# Substitutions in a minibinder against Yersinia pestis cytochrome b562

The binder covered a mostly helical surface on probable soluble cytochrome b562 1 from Yersinia pestis. Stretches near the two ends of the target sequence formed this surface, which mixed aliphatic side chains with polar and basic ones.

Target sequence: ASLQDDMNILIANLGIVSSSTDTKVITSSLEKMRNAALDAQKAIPPKLEGKAEDSPEIKDYRHGFDLLIEQIDKTKQWAEEGNIQEVKKSVGEVINIRNTYHSRYR

Starting minibinder, 92 residues: ESIEEIIDEAFRKAEEAAAEAEGDDEDRFETLVNTFIVGGFFYIANNEEDIDEDYLEELERVSREAIEERIDDPDFRETLLDKANFQIEQLR

Computed backbone of the complex, before any changes:
């Protein structure tokens, strides 16, 4: 999928996670987010076109997705445990990660 | 889709999510904030191609007016205004 498609999937499903109380819905959305994040991580964002694969900028971009995927995995674990309050707090952390890395590379 | 339509829908969904959320007022507000930011500002960042200064000025005005109209608690209102302004600067 394109980077744009992946970002659409991430944003739509983060909205579902932020608003839902159904752990099955939350878990399903987190799985979609995880898959989209892995795919987006492989992409070259427009701002970094022409950079080498091993450049600091590409590494930093991919590190942002590493952090995002790690947070998604923590959130999925909390959802599986029925800990909806931790799920909701984790949405805030996902927002923080996105704010840190998205502005650099959009 | 107009800025007003985007912000009104994001707020509507955020209010609905907060009303269904468990916990105290601060927990419900946290749900409101996160849902609003994702449905409004992240949505705009990903789907709007021509975000110039005129767009940002209108977004600031519409967001501020909606927040002031819908959030009665002055501490919550100030918090959401600050977060909205941060998100607007992220779009710049």
């Amino acid at each position: 999928a394109s980077l744009q498609d992946d970002m659409n999937i991430l944003i739509a499903n983060l909205g579902i996670v932020s608003s839902s109380t159904d752990t099955k819905v939350i878990t399903s959305s987190l799985e979609k987010m995880r898959n989209a994040a892995l795919d987006a991580q492989k992409a070259i964002p427009p701002k970094l076109e022409g950079k080498a694969e091993d450049s600091p900028e590409i590494k930093d971009y991919r590190h942002g997705f590493d952090l995002l995927i790690e947070q998604i995995d923590k959130t999925k674990q909390w959802a599986e445990e029925g800990n909806i309050q931790e799920v909701k707090k984790s949405v805030g952390e996902v927002i923080n990660i996105r704010n840190t890395y998205h502005s650099r590379y959009r | 889709e107009s800025i007003e339509e985007i912000i009104d829908e994001a707020f509507r969904k955020a209010e609905e999510a907060a009303a269904e959320a468990e916990g105290d007022d601060e927990d419900r507000f946290e749900t409101l904030v996160n849902t609003f930011i994702v449905g409004g500002f992240f949505y705009i960042a990903n789907n709007e191609e021509d975000i110039d200064e005129d767009y940002l000025e209108e977004l600031e005005r519409v967001s501020r007016e909606a927040i002031e109209e819908r959030i009665d608690d002055p501490d919550f209102r100030e918090t959401l205004l600050d977060k909205a302004n941060f998100q607007i600067e992220q779009l710049r």

Every structure and binding outcome described here was computed, and none was measured.

In the starting model, binder helix 2 supplied most of the interface. Its V38 and F42 lay against target I11, L14 and I95, while its N46 reached target Q4, M7, N8 and I11. Binder helix 4 met target N99 and R106. Each trial modified the working design, meaning the best design up to that point. Substitutions always refer to the binder.

## Trial 1: A17Q+F42D+Y43F

The binder received A17Q+F42D+Y43F, and the predicted outcome for binding was a large decline. Binder A17 had rested on target S19, Y43 had grazed target I11, and F42 had covered target I11, L14, I95 and R98. The variant could not be placed reliably. Putting a carboxylate on a hydrophobic patch was a plausible cause, although F42D was not tested alone.

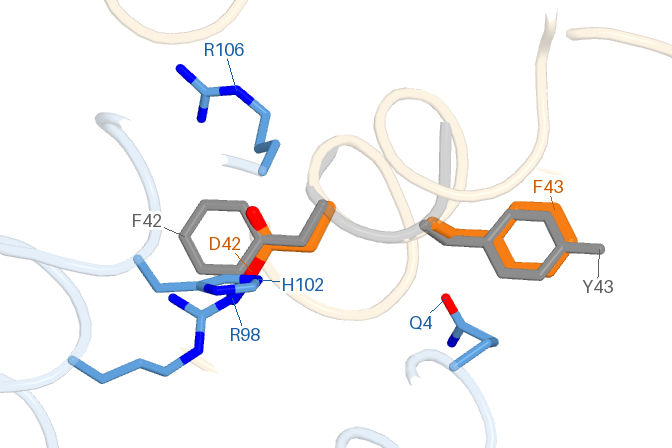
F42D and Y43F near target Q4, R98, H102 and R106, with the old binder laid onto the new pose, old side chains gray, new ones orange and target residues blue. The close-ups each come from a single predicted structure, whose polar contacts are dashed; only those that persist from model to model count as bonds in the text.

## Trial 2: V38W+F42D+A45E

Predicted affinity for V38W+F42D+A45E was severely compromised. Binder A45 had been peripheral, but V38 and F42 had shared the hydrophobic patch, and no dependable binding mode remained. Tryptophan may have crowded the helices apart, while aspartate would be costly to bury.

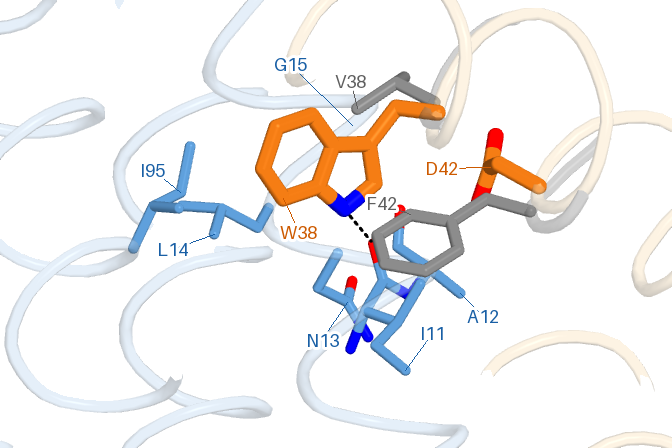
V38W and F42D near target I11, L14, G15 and I95, with the old binder overlaid on the new pose.

## Trial 3: F42W+L91W+R92W

Against the working design, F42W+L91W+R92W was predicted to bind far more weakly. Binder W42 kept the partners of F42, and the W91 backbone hydrogen-bonded to target R106, which W92 only brushed. However, binder N46 lost its packing against target M7 and I11, and Q90 its bond to target N99. The larger rings may have displaced their neighbours.

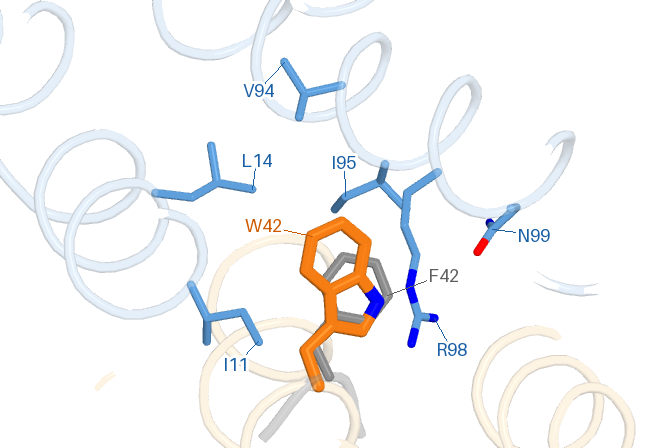
F42W among target I11, L14, I95 and R98.

## Trial 4: N34M+T35L+F42Y

Given N34M+T35L+F42Y, the binder was expected to bind far worse. Binder N34 had lain against target V91 and I95, and T35 had hydrogen-bonded to target S18, which a leucine side chain cannot do. With no trustworthy model of the new complex, the cause remained unresolved.

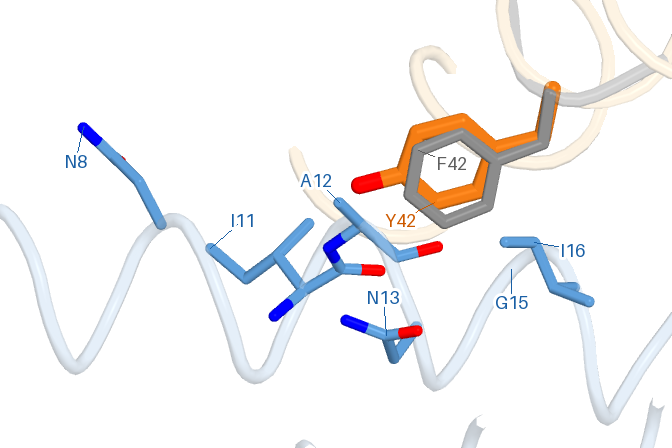
F42Y near target N8, I11, A12 and G15, with the old binder overlaid on the new pose.

## Trial 5: V38A+L91Y+R92W

The substitutions V38A+L91Y+R92W brought a large decline in predicted binding. Binder A38 hardly reached target I11 and L14 and no longer met target I95, while binder T35 lost its bond to target S18. New contacts from binder Y91 and W92 to target R106 apparently could not offset the thinner central packing. The starting sequence remained the working design.

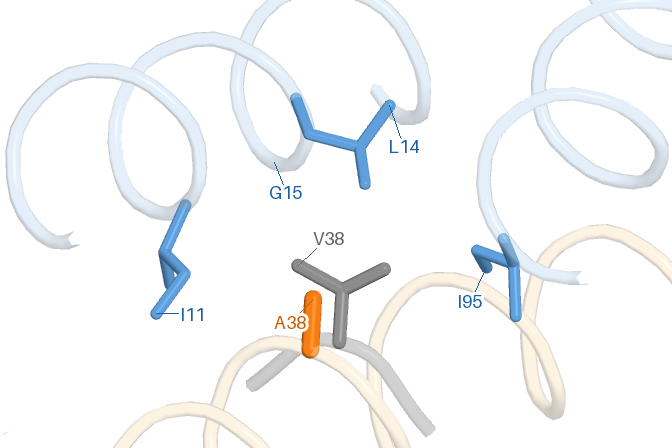
V38A facing target I11, L14, G15 and I95.

## Trial 6: G39Y+N46E+N85L

Predicted affinity for G39Y+N46E+N85L was improved. Binder G39 had made no stable contact, whereas Y39 lay over target G15 and hydrogen-bonded to its backbone. Glycine leaves a helix surface open, which probably made room for the ring.

Binder E46 kept the backbone bond to target Q4 and traded the other N46 contacts for hydrogen bonds to target Q4 and H102 and a salt bridge with target R98. Binder position 85 stayed off the interface. The individual contributions were not separated, and all three substitutions were carried forward.

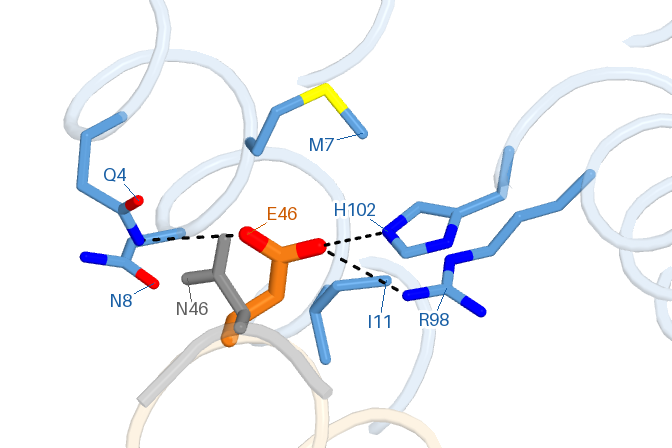
N46E with target Q4, M7, N8, R98 and H102.

## Trial 7: Q87E

Relative to the working design, Q87E gave slightly stronger modelled binding and was retained. Both side chains hydrogen-bonded to target N99, whose packing partner shifted from binder F86 to F42. A negative charge near target R98 may have helped, although no new salt bridge appeared.

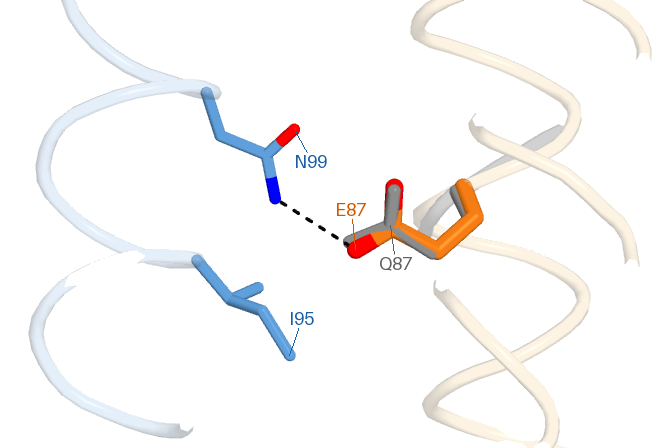
Q87E beside target I95 and N99.

## Trial 8: Y39R

With Y39R, the binder was expected to bind about as well as before. Arginine preserved the packing and backbone hydrogen bond at target G15 and added a bond to target S19. Its long side chain could apparently stand in for the ring, but the extra bond brought no evident benefit, and Y39 stayed.

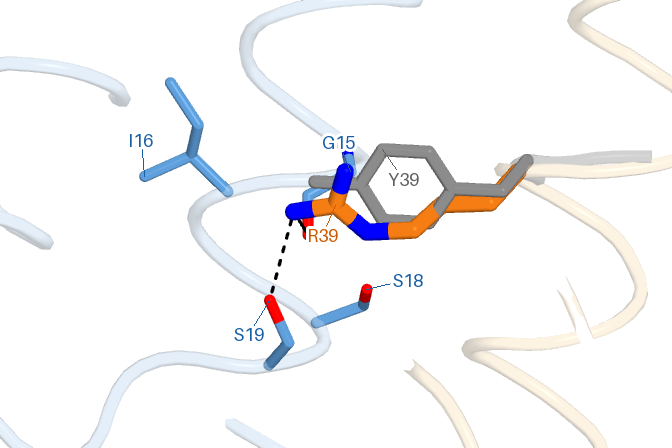
Y39R near target G15, I16, S18 and S19.

## Trial 9: N34H+F42W+E46Y

The binder was changed by N34H+F42W+E46Y, and predicted binding declined. Binder H34 added contact with target G92, while W42 lost touch with target N99. Binder Y46 lay against target M7, R98 and R106, but a hydrogen bond replaced the salt bridge to target R98. Lost charge or added bulk could each have outweighed the new packing.

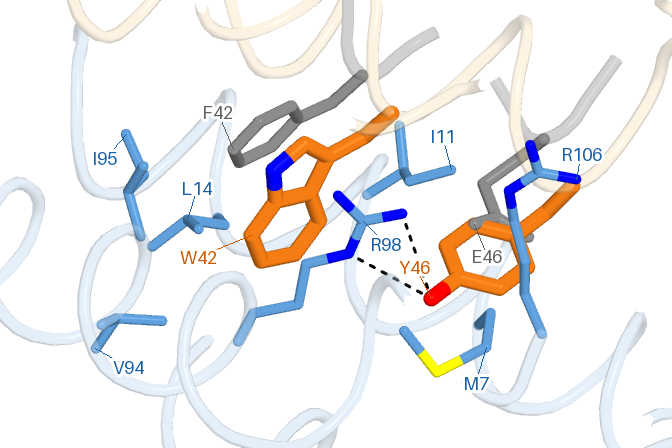
E46Y and F42W with target M7, I11, I95, R98 and R106.

## Trial 10: Y39Q+F42H+N47Y

Computed affinity for Y39Q+F42H+N47Y was greatly reduced. Binder Q39 gained hydrogen bonds to target S18 and S19, and Y47 found no lasting partner. Binder H42 bonded to target R98 but left target L14 and N99, and the salt bridge from binder E46 disappeared. Histidine was possibly too polar for the patch that phenylalanine had covered.

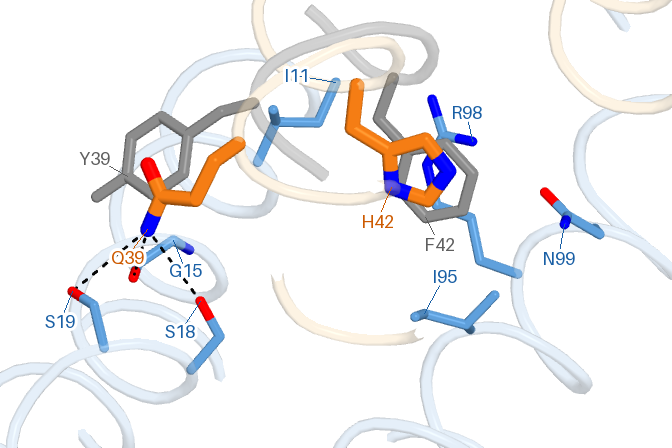
F42H and Y39Q with target I11, G15, S18, S19, I95 and R98.

## Trial 11: V38I+Y43G+D72E

Compared with the working design, V38I+Y43G+D72E was predicted to bind more strongly, and all three substitutions were adopted. Binder I38 met target L14, G15 and I95 as valine had, and its extra carbon plausibly filled that space better. Binder G43 remained marginal to target I11, and E72 lay in a loop without stable target contact. Binder N47 gained hydrogen bonds to target Q4 and N8, although I37 and F42 lost some packing.

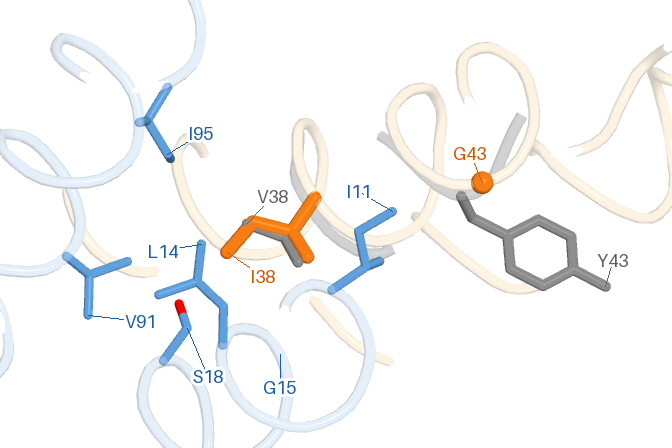
V38I and Y43G with target I11, L14, G15 and I95.

## Trial 12: A21E+I38V+F76H

Given A21E+I38V+F76H, the binder was expected to bind worse. Binder V38 retained target L14 and I95 but lost target G15. Binder E21 only skimmed target K88, and H76 was off the interface. Salt bridges from binder D27 and E30 to target K89 formed without rescuing the variant, a result consistent with a preference for isoleucine at position 38.

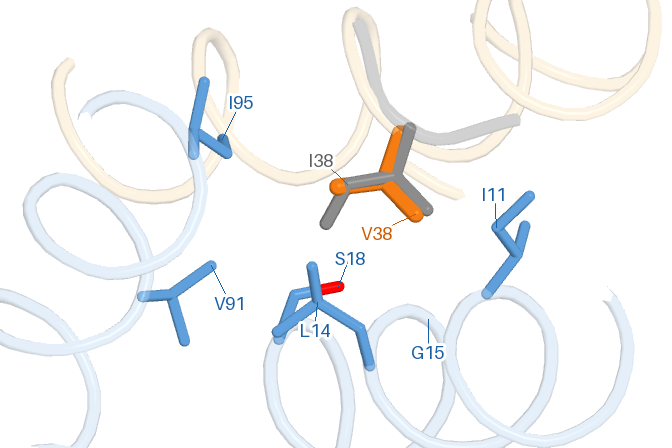
I38V facing target L14, G15 and I95.

## Trial 13: E20A

The single substitution E20A left predicted binding essentially unchanged and was not kept. Both side chains made only glancing contact with target T21, suggesting that this helix 1 position contributed little. A salt bridge between binder E30 and target K89 again appeared without a net gain.

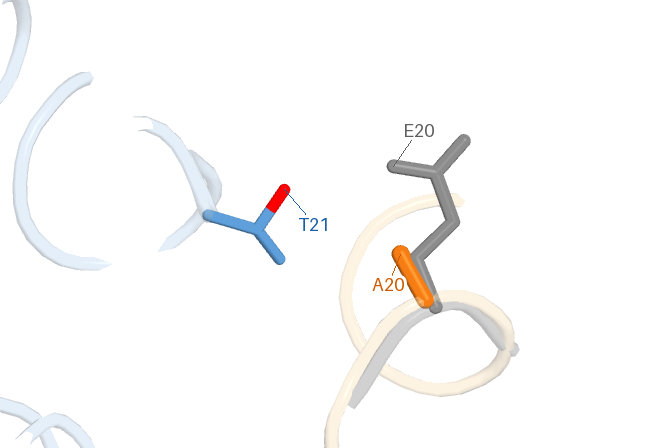
E20A beside target T21.

## Trial 14: Y39M+E46N+L85N

Predicted affinity for Y39M+E46N+L85N was compromised. Binder M39 still covered target G15, and N85 had no stable partner. Binder N46 bonded to target N8 but gave up target H102 and M7, while I38 slipped off target G15. The loss of glutamate was a reasonable explanation, though not an isolated one.

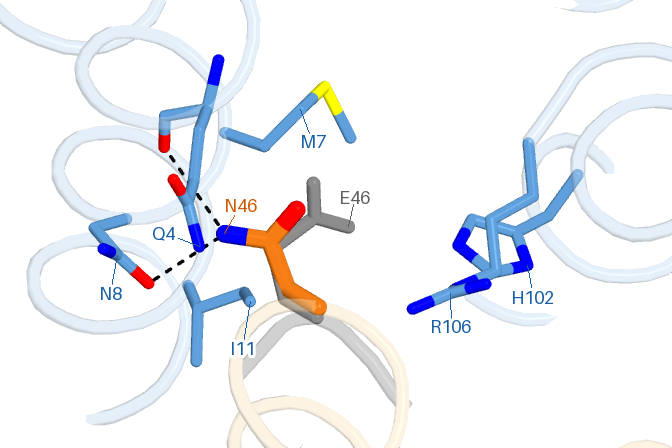
E46N with target Q4, M7, N8, I11 and H102.

## Trial 15: R28K+I38V+A45G

Against the working design, R28K+I38V+A45G showed weaker computed binding. Binder position 28 had no persistent target contact, and G45 lost the faint contacts of alanine with target R98, H102 and R106. Binder V38 again failed to reach target G15. This supported isoleucine, although glycine might also have loosened helix 2.

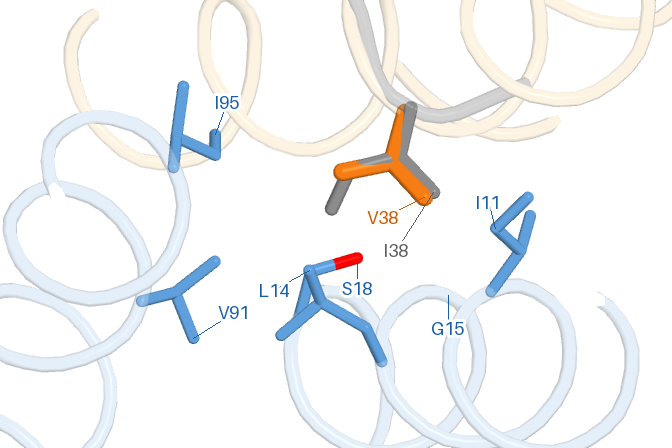
I38V among target I11, L14, G15, V91 and I95.

## Trial 16: F42Y

With F42Y, the binder was expected to bind much as before, and F42 stayed. Tyrosine kept the ring against target I11, I95 and R98. Binder Y39 gained hydrogen bonds to the target backbone, while E46 and E87 lost those to target H102 and N99. This tolerance pointed toward N34M or T35L as the problem in trial 4, although the background sequence differed.

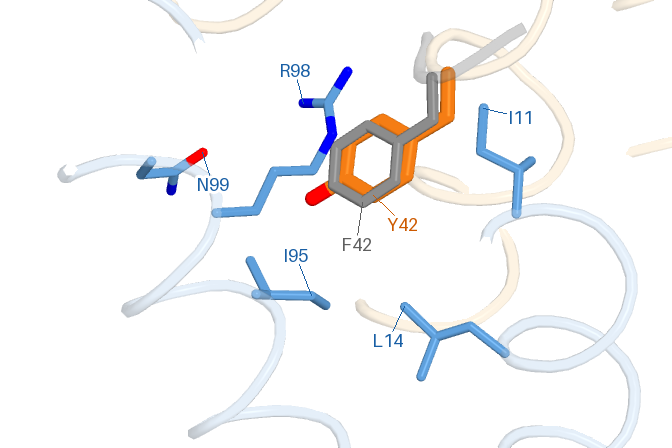
F42Y against target I11, I95 and R98.

## Trial 17: E30S+N34Q+E46N

The binder received E30S+N34Q+E46N, and the predicted outcome was a decline in binding. Binder S30 no longer reached target K89, whereas Q34 kept its packing and bonded to the backbone of target K88. As in trial 14, binder N46 gained target N8 at the expense of target M7 and H102, strengthening the inference that glutamate suited this position.

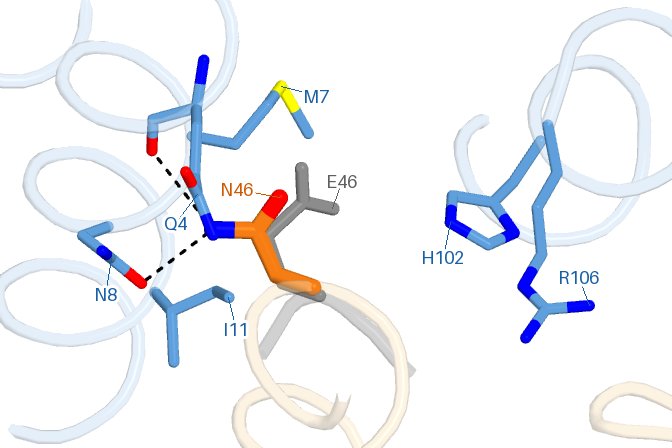
E46N near target Q4, M7, N8 and H102.

## Trial 18: D27N+N34W+E46Q

Modelled affinity for D27N+N34W+E46Q was sharply reduced. Binder N27 bonded to target Q85, and W34 added contact with target G92. Binder Q46 bonded to target N8 and H102 but lost target Q4 and M7, and neighbouring N47 lost its hydrogen bonds. Reaching target H102 thus seemed insufficient, with the missing charge and the bulky W34 both possible causes.

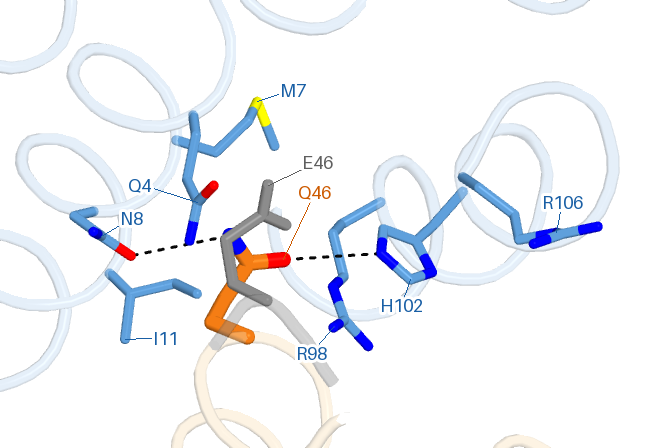
E46Q with target Q4, M7, N8, R98 and H102.

## Trial 19: I37L+I38W+F42D

Relative to the working design, I37L+I38W+F42D was predicted to bind far more weakly. Binder I37 had no stable contact by this stage, but I38 and F42 had together covered target I11, L14, G15, I95 and R98. As in trial 2, no credible pose emerged, probably because bulk and charge disrupted this packing.

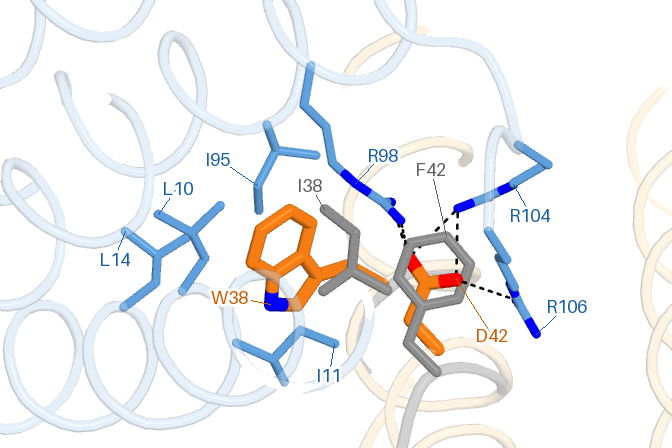
I38W and F42D near target I11, L14, I95 and R98, with the old binder overlaid on the new pose.

## Final design and target preferences

The best design came from trial 11 and carried V38I+G39Y+Y43G+N46E+D72E+N85L+Q87E. It was predicted to bind far better than the start, with a confidently modelled interface.

Final sequence: ESIEEIIDEAFRKAEEAAAEAEGDDEDRFETLVNTFIIYGFFGIAENEEDIDEDYLEELERVSREAIEERIEDPDFRETLLDKALFEIEQLR

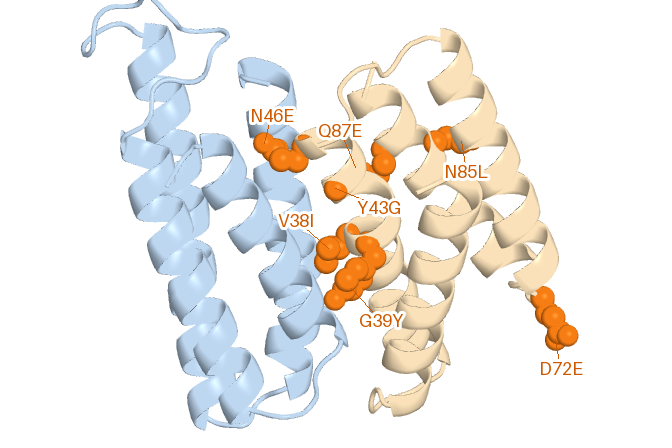
The final complex, with the target pale blue, the binder pale orange and side chains that differ from the start as orange spheres.

The predictions favored a binder helix presenting hydrophobic side chains to target I11, L14 and I95. At binder position 38, designs with isoleucine outperformed those with valine, and position 42 accepted phenylalanine or tyrosine. Tyrosine or arginine at position 39 covered target G15 about equally well.

Around this core, they favored glutamate at binder position 46, near target Q4, R98 and H102, and slightly favored it at 87, beside target N99. The best design also retained the small polar N34, T35 and N47, which met target V91 and I95, target S18, and target Q4 and N8, respectively.

The predictions disfavored designs with alanine or tryptophan at binder position 38, aspartate, histidine or tryptophan at 42, or a neutral replacement for E46, although all of these were tested alongside other substitutions. Extra peripheral contacts did not compensate when these central positions were disturbed.